# Swapping side chains on a nanobody against a Halostella DUF7344 protein

The target is a DUF7344 domain-containing protein from Halostella.

Target sequence: MTVTVGDPNDVFCALSDARRRHVLYYLLEHDDASLDELADVISGWLTVGRGMTTTPHRRNRIRTDLHHVHLPMLADFGFLEYDWESHHVELRDLSDEIHKLLDESLSVERARTTETPSPLRSQGG

Starting nanobody, numbered sequentially like the target: QVKLEESGGGSVQAGGSLRLSCAASGHTGGFDIMGWFRQVPGKEREGVARIITAIGLTWYADSVRDRFTISQDNAKNTVYLQMNSLKLEDTAIYYCTLLLVDDDVDYPNYQVWGQGTQVTVSS

Computed backbone of the complex, before any changes:
Amino acid sequence: MTVTVGDPNDVFCALSDARRRHVLYYLLEHDDASLDELADVISGWLTVGRGMTTTPHRRNRIRTDLHHVHLPMLADFGFLEYDWESHHVELRDLSDEIHKLLDESLSVERARTTETPSPLRSQGG
Amino acid sequence: QVKLEESGGGSVQAGGSLRLSCAASGHTGGFDIMGWFRQVPGKEREGVARIITAIGLTWYADSVRDRFTISQDNAKNTVYLQMNSLKLEDTAIYYCTLLLVDDDVDYPNYQVWGQGTQVTVSS
Repeated sequence: MTVTVGDPNDVFCALSDARRRHVLYYLLEHDDASLDELADVISGWLTVGRGMTTTPHRRNRIRTDLHHVHLPMLADFGFLEYDWESHHVELRDLSDEIHKLLDESLSVERARTTETPSPLRSQGG
Repeated sequence: QVKLEESGGGSVQAGGSLRLSCAASGHTGGFDIMGWFRQVPGKEREGVARIITAIGLTWYADSVRDRFTISQDNAKNTVYLQMNSLKLEDTAIYYCTLLLVDDDVDYPNYQVWGQGTQVTVSS
């Protein structure tokens, strides 16, 4: 039995949140991850892309939202499997169409992150 | 506070075209979905077109697919709705909307609406 992400509304909904997008981007490259790895990955992307300082409190909120909202949602849409007890995440076999969409999305997002106009150089933290 | 400024509405004959613009101000950073809803008096608002501004992914209502195109100019924080092959049933008040996605799961997402711009299609 093949389960595919086929509903355009589900795809739009899944990709409408940057945290969910960065989960998928990471899994495209690594196939699996732990919840804590994903929390760290997302914290890093938000820092670089949004200029947000990621405190331990903010990282914990990201982790909590991943566990309770984002990973279950992506699993329900058929993008990944999430083991609630072990916190293990694994990308499902996605159609070529979905792979292409995610690759294009990542490419656009990376280009826009580096093109963010700012008269001030990066603060270095 | 985020503010949306709509323009480009007006009257046009069926088969014609109009281009709506919506400029957002007062917000820096965050995850945004921008788009257009429309409302015919006495009916519920319906979504027309939406875009995930960070990645350019678009969504269209079936009734406007292939006739309307949503696009963005991130340098101007502006989205556009190109409306071609307009029909009488496209007559409505068109509202620009922006959805700010909150990173706190305990609070609802924050949605901002423009004042609305009238589009009238006549035969």

All structures and binding effects here are model predictions, and experiments might show something different.

## Round 1: G30D and W59L

What do G30D in CDR1 and W59L in CDR2 do? Predicted affinity falls sharply, and no reliable pose emerges. G30 only grazes target R50, whereas W59 hydrogen-bonds to target N9 and rests on F12. Leucine's side chain cannot hydrogen-bond, a plausible cost, though either swap could be responsible. The starting design remains the reference.

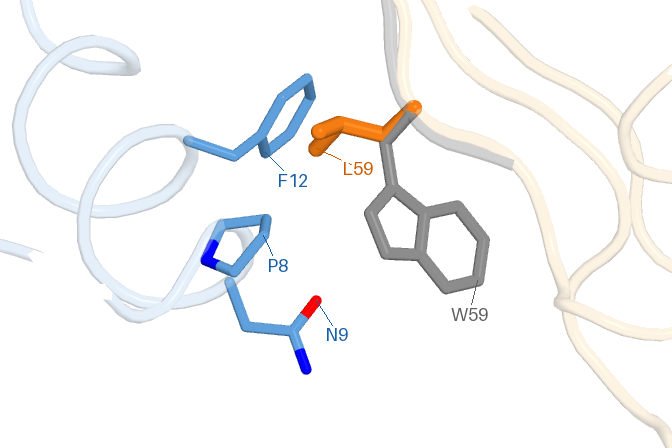
W59L overlaid on the earlier pose near target P8, N9 and F12, with the old side chain gray, the new orange and the target blue. Each close-up shows one of several predicted models, with close polar atoms joined by dashes; some don't hold up in repeat predictions, and the text doesn't count them.

## Round 2: A54K and D103S

How about A54K in CDR2 with D103S in CDR3? The predicted loss is large, with no trustworthy pose. Serine gives up D103's salt bridge to target R58, while lysine puts positive charge near target R21 and R112. Either could hurt, and neither is kept.

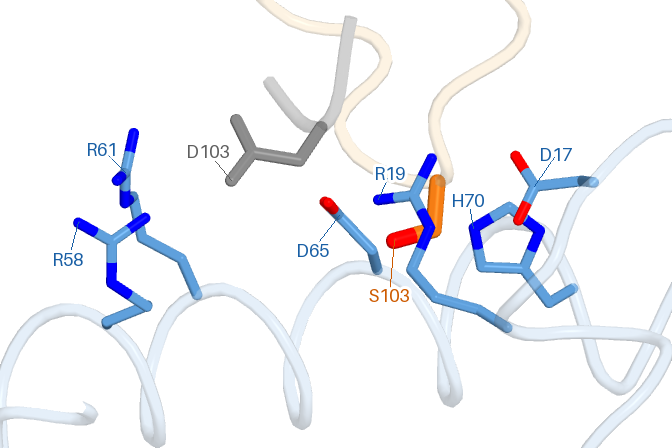
D103S overlaid on the earlier pose near target R19, R58 and R61.

## Round 3: F31W and T58F

What comes of F31W in CDR1 and T58F in CDR2? Predicted affinity increases, and this becomes the reference. The nanobody shifts: where F31 lay against target A18 and R50, W31 meets R21, S105, V108 and E109, hydrogen-bonding to E109. Binder Y60 also gains a backbone hydrogen bond to target N9.

Tryptophan's broad ring and NH group seem suited to this partly charged patch. F58 only brushes the target, but its contribution cannot be separated.

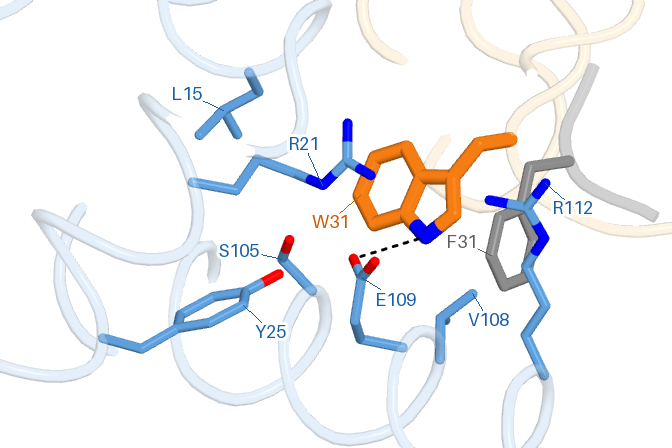
F31W near target R21, V108 and E109, with the old binder overlaid on the new pose.

## Round 4: A54W and I55Y

Is there room in CDR2 for A54W and I55Y? The modelled interaction gets much weaker, and its pose is uncertain. Both original residues lightly touch the target helix carrying V108, so two bulky rings may crowd it. The reference stands.

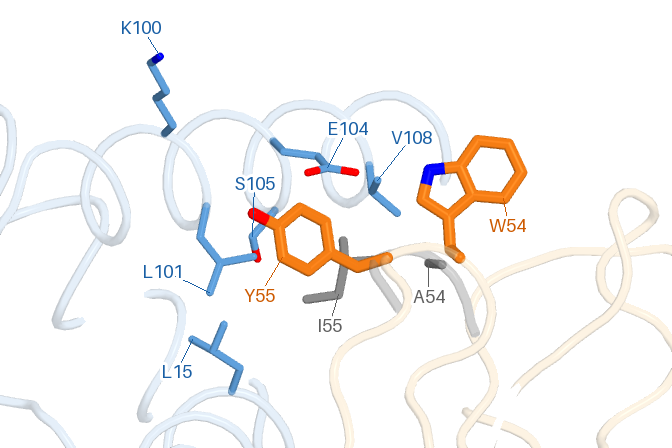
A54W and I55Y overlaid on the earlier pose near target L15, L101 and V108.

## Round 5: R50N and D104Q

What follows from R50N in CDR2 and D104Q in CDR3? Predicted affinity drops steeply, leaving no dependable pose. Binder R50 lay against target F12, and D104 formed a salt bridge with target R58. Asparagine has less reach and glutamine no charge, so both contacts may suffer. The pair is dropped.

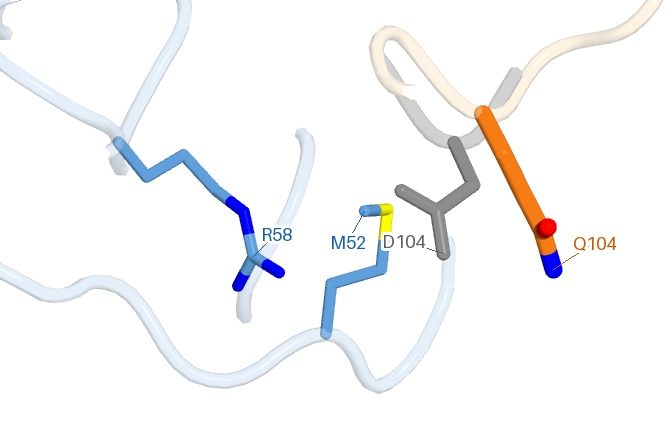
D104Q beside target M52 and R58.

## Round 6: D106E

Does D106E, a longer acid in CDR3, matter? Predicted affinity is essentially unchanged. Aspartate pairs with target R58 and R61; glutamate loses R61 but keeps the R58 salt bridge and adds packing there. The trade seems even, and the reference keeps D106.

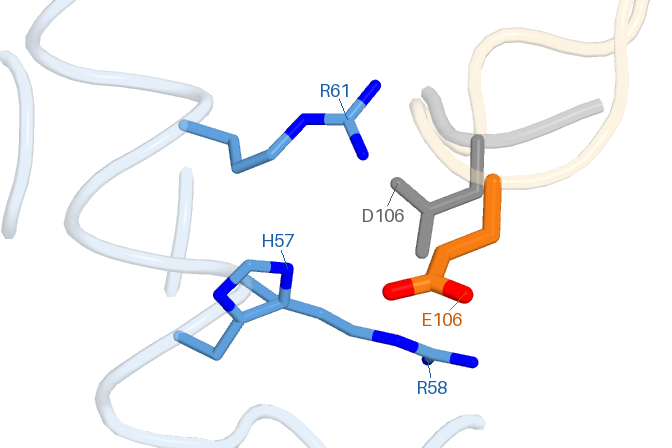
D106E beside target H57, R58 and R61.

## Round 7: D104Q

What does D104Q do alone? It is expected to hurt, so D104 stays. The salt bridge to target R58 gives way to a backbone hydrogen bond and packing against target M52. The pose shifts too, breaking binder Y60's bond to target N9. Negative charge appears useful here.

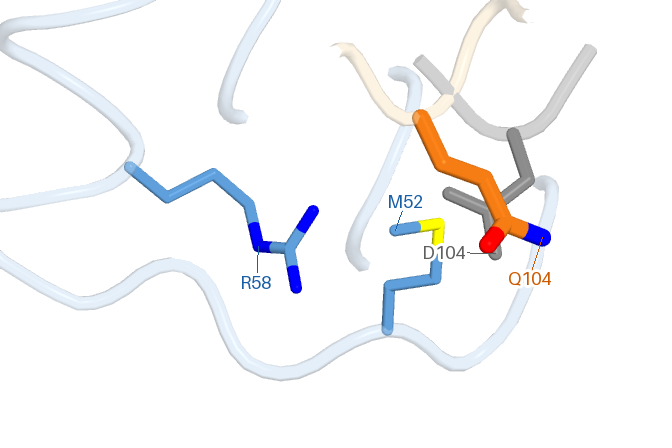
D104Q with target M52 and R58.

## Round 8: L57I and F58Q

How does CDR2 take L57I and F58Q? Predicted affinity decreases, and the reference holds. L57 nestles against target V11, F12 and L15, while isoleucine meets L101 instead in a shifted pose. Position 58 makes only glancing contact either way. Leucine's shape may fit better, though the swaps are not separated.

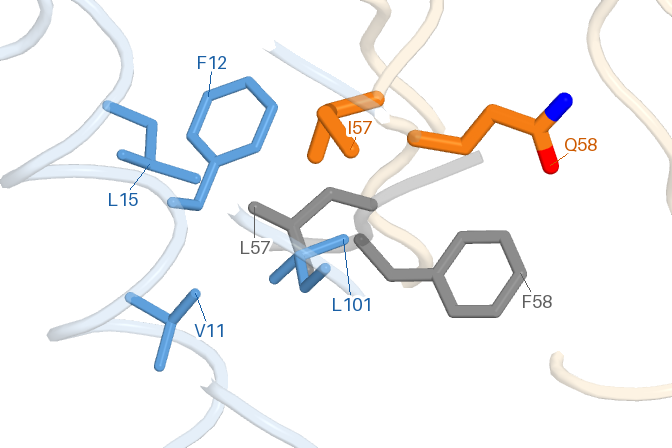
L57I and F58Q with target V11, F12, L15 and L101.

## Round 9: T53I

What about T53I in CDR2? The result is a predicted gain and a new reference. Neither side chain touches the target consistently, although binder D32 gains a salt bridge to target R121. The effect may be indirect; contacts at position 53 do not explain it.

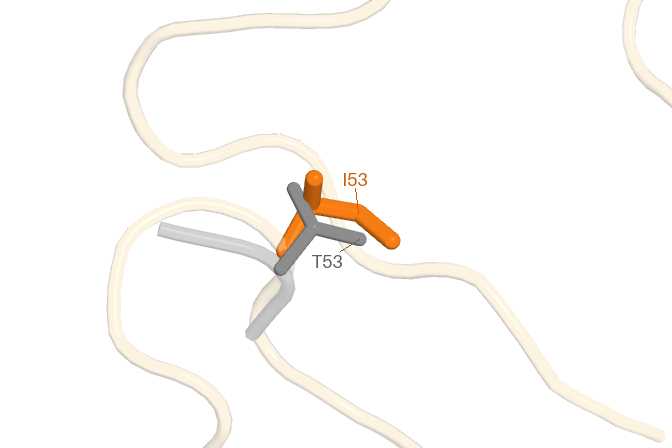
T53I, with no target residue close enough to draw.

## Round 10: L57M and N109A

How do L57M and the CDR3 swap N109A fare? Predicted affinity falls, and both are discarded. Methionine keeps target V11 and F12 and reaches P8, but loses L15 and L101. Binder W31's hydrogen bond to target E109 also goes. Binder position 109 has no stable contact, making methionine the likelier, though unproven, cause.

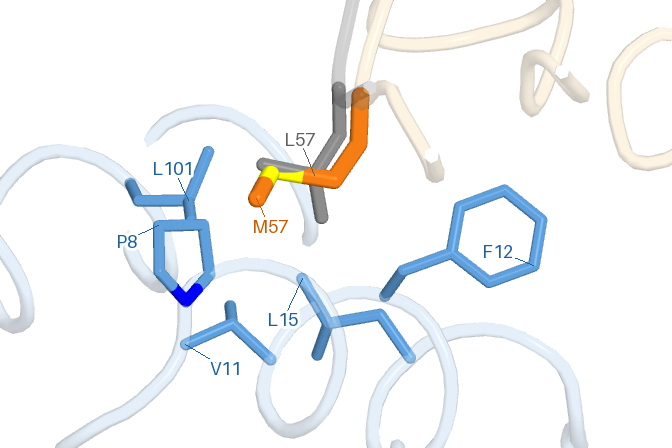
L57M among target P8, V11, F12, L15 and L101.

## Round 11: L57F

Can L57F fill the same space? The modelled interaction gets weaker, so leucine stays. The ring contacts target P8, V11, F12 and L101 but misses L15, and binder Y60 loses its bond to target N9. This hydrophobic patch seems to select for shape.

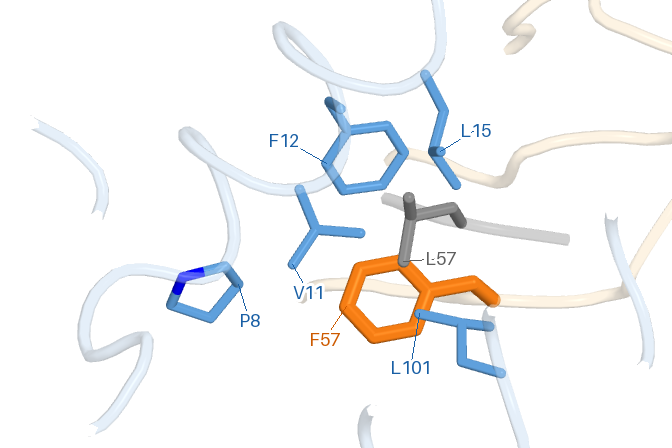
L57F among target P8, V11, F12, L15 and L101.

## Round 12: R50F and L57I

What happens with R50F and L57I together? A large predicted loss follows, without a credible pose. Both original residues lean on target F12, so reshaping them together may disrupt the fit around that ring. Neither is carried forward.

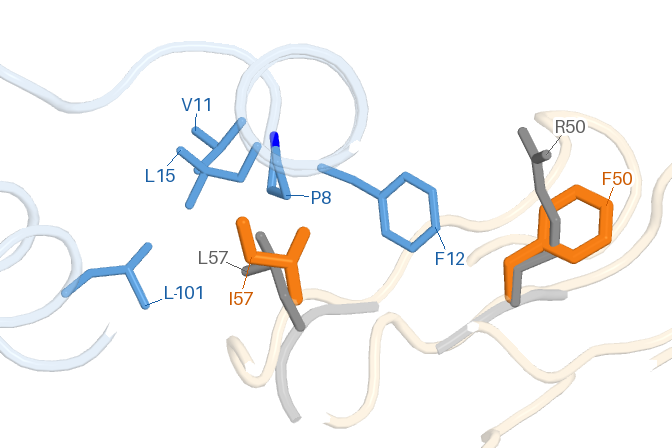
R50F and L57I overlaid on the earlier pose near target V11, F12 and L15.

## Round 13: L57A

What if L57A trims the side chain? Predicted affinity decreases sharply, and the reference is unchanged. Alanine merely skims target F12 and L101, giving up V11 and L15. It probably leaves the hydrophobic patch underfilled.

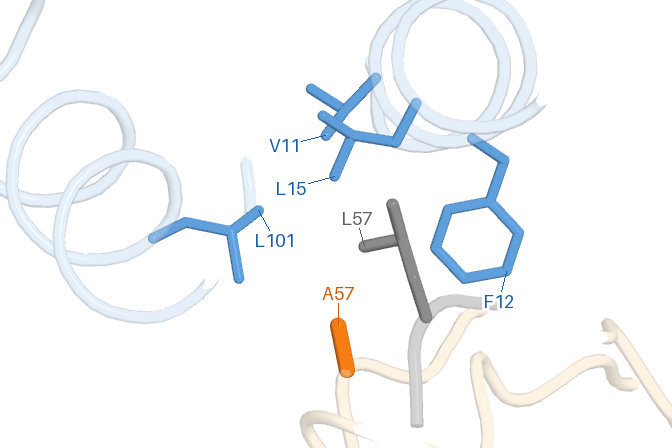
L57A facing target V11, F12, L15 and L101.

## Round 14: V101A and Y110K

Where do V101A and Y110K in CDR3 lead? Predicted affinity rises, making this the reference. V101's backbone hydrogen bond to target R121 disappears, and alanine just grazes target R112. Position 110 has no lasting contact, and binder D104 loses a salt bridge to target R50. These contacts do not explain the gain, and neither swap can claim it alone.

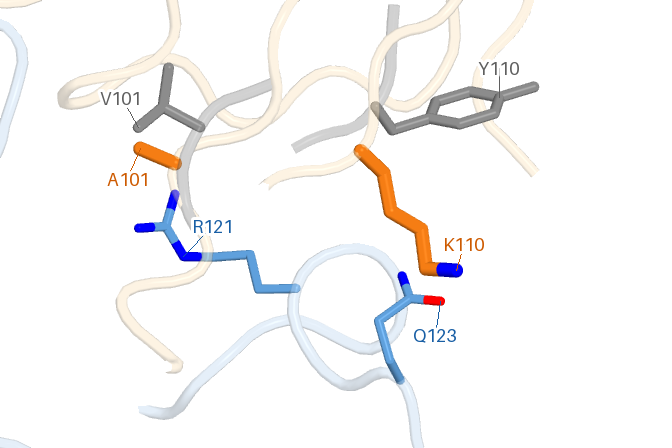
V101A and Y110K with target R121 and Q123.

## Round 15: I33L and D103F

What is the effect of I33L in CDR1 with D103F in CDR3? The pair is expected to hurt and is set aside. Position 33 keeps its contact with target F12. F103 lies against target R19, W45 and L46, but forfeits D103's salt bridges to target R50 and R112. Extra packing may not repay the lost charge pairing.

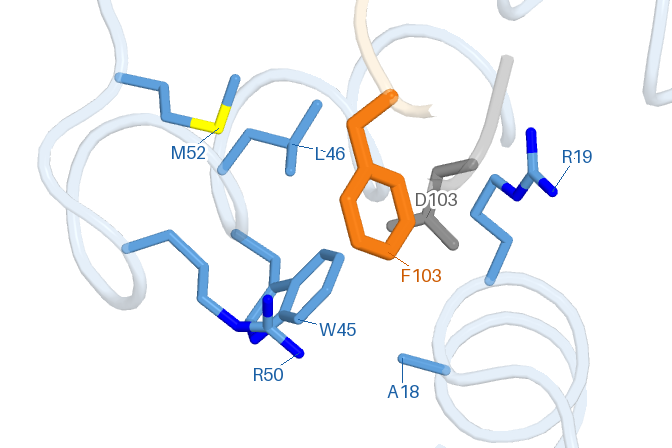
D103F near target R19, W45, L46 and R50, with the old binder overlaid on the new pose.

## Round 16: I33R

Does I33R suit this spot? Predicted affinity falls a long way, so isoleucine remains. Arginine still touches target F12 and adds a hydrogen bond to the backbone of S16. Burying a charge beside F12 probably costs more than that bond returns.

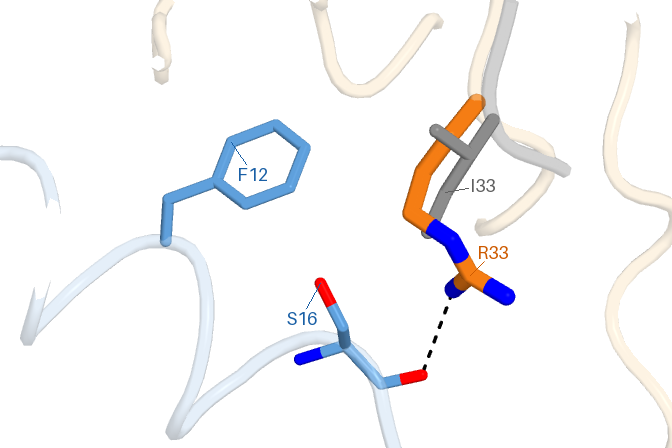
I33R beside target F12 and S16.

## Round 17: G26M and R50L

What do G26M in CDR1 and R50L bring? The modelled interaction gets far weaker, and the reference stays. M26 makes faint contact with the target's tail, and L50 keeps target F12 while adding P8. But the pose moves, separating binder W31 from target E109 and R112. Binder R50 may help position the nanobody, though it is never swapped alone.

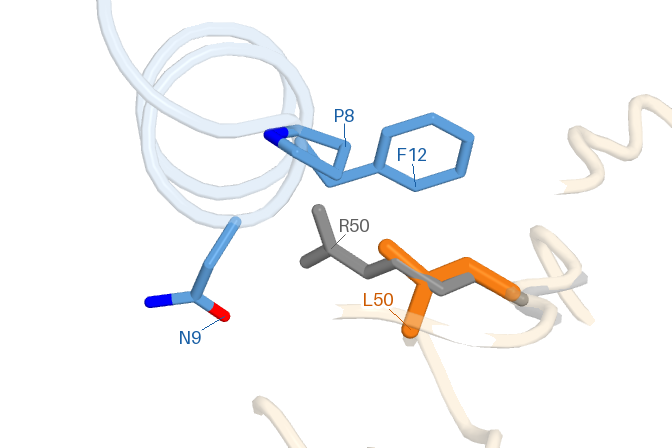
R50L near target P8, N9 and F12, with the old binder overlaid on the new pose.

## Round 18: G26Y and K110T

Do G26Y and K110T make a difference? Predicted affinity holds about level, and neither is adopted. Tyrosine contacts target P119 and L120, where glycine had no steady partner, and position 110 stays uninvolved. Touching the target's tail seems to add little.

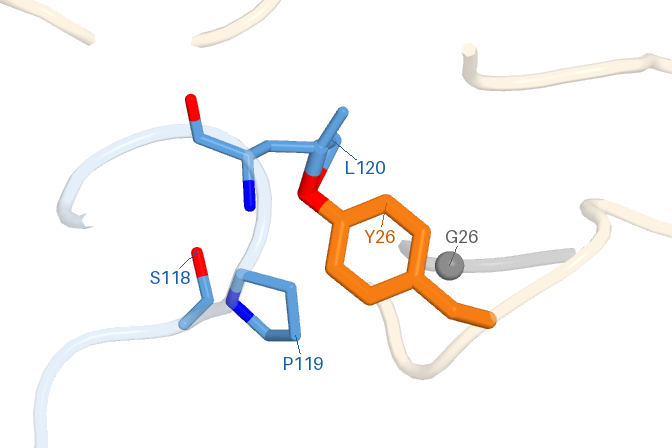
G26Y near target S118, P119 and L120, with the old binder overlaid on the new pose.

## What this target wants

The best design comes from round 14 and carries F31W, T53I, T58F, V101A and Y110K. Its predicted affinity is far above the starting design's, and its interface is modelled with confidence.

Final sequence: QVKLEESGGGSVQAGGSLRLSCAASGHTGGWDIMGWFRQVPGKEREGVARIIIAIGLFWYADSVRDRFTISQDNAKNTVYLQMNSLKLEDTAIYYCTLLLADDDVDYPNKQVWGQGTQVTVSS

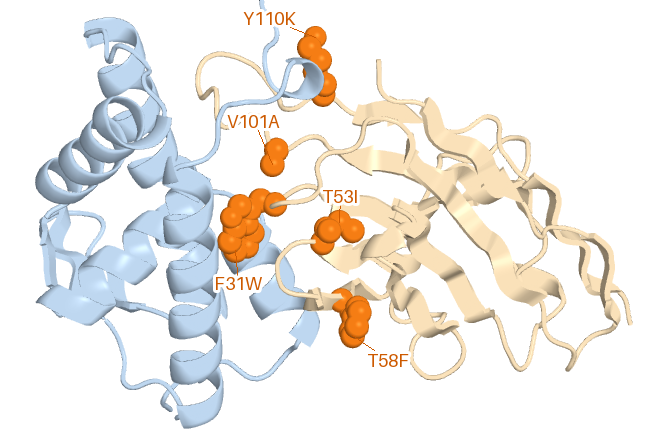
The final complex, target pale blue and binder pale orange, with side chains changed from the start as orange spheres.

The predictions favor a closely fitted, largely hydrophobic surface around target F12 and L15, supplied by binder I33, R50, I52, I55, L57 and W59. Leucine looks best at 57, where every replacement with a modelled pose loses L15. Binder Y60's backbone bonds to target N9 alongside, while W31 covers the helix from target S105 to R112 and hydrogen-bonds to E109.

They also favor acids in CDR3: D103 pairs with target R50 and R112, and D104 and D106 with target R58, where binder V105 adds packing. Glutamate serves about equally at 106.

The predictions argue against arginine at binder position 33, shrinking or enlarging L57, and neutralizing D104. On the weaker evidence of paired swaps, they also discourage replacing binder R50, W59 or D103, or putting bulky rings at 54 and 55.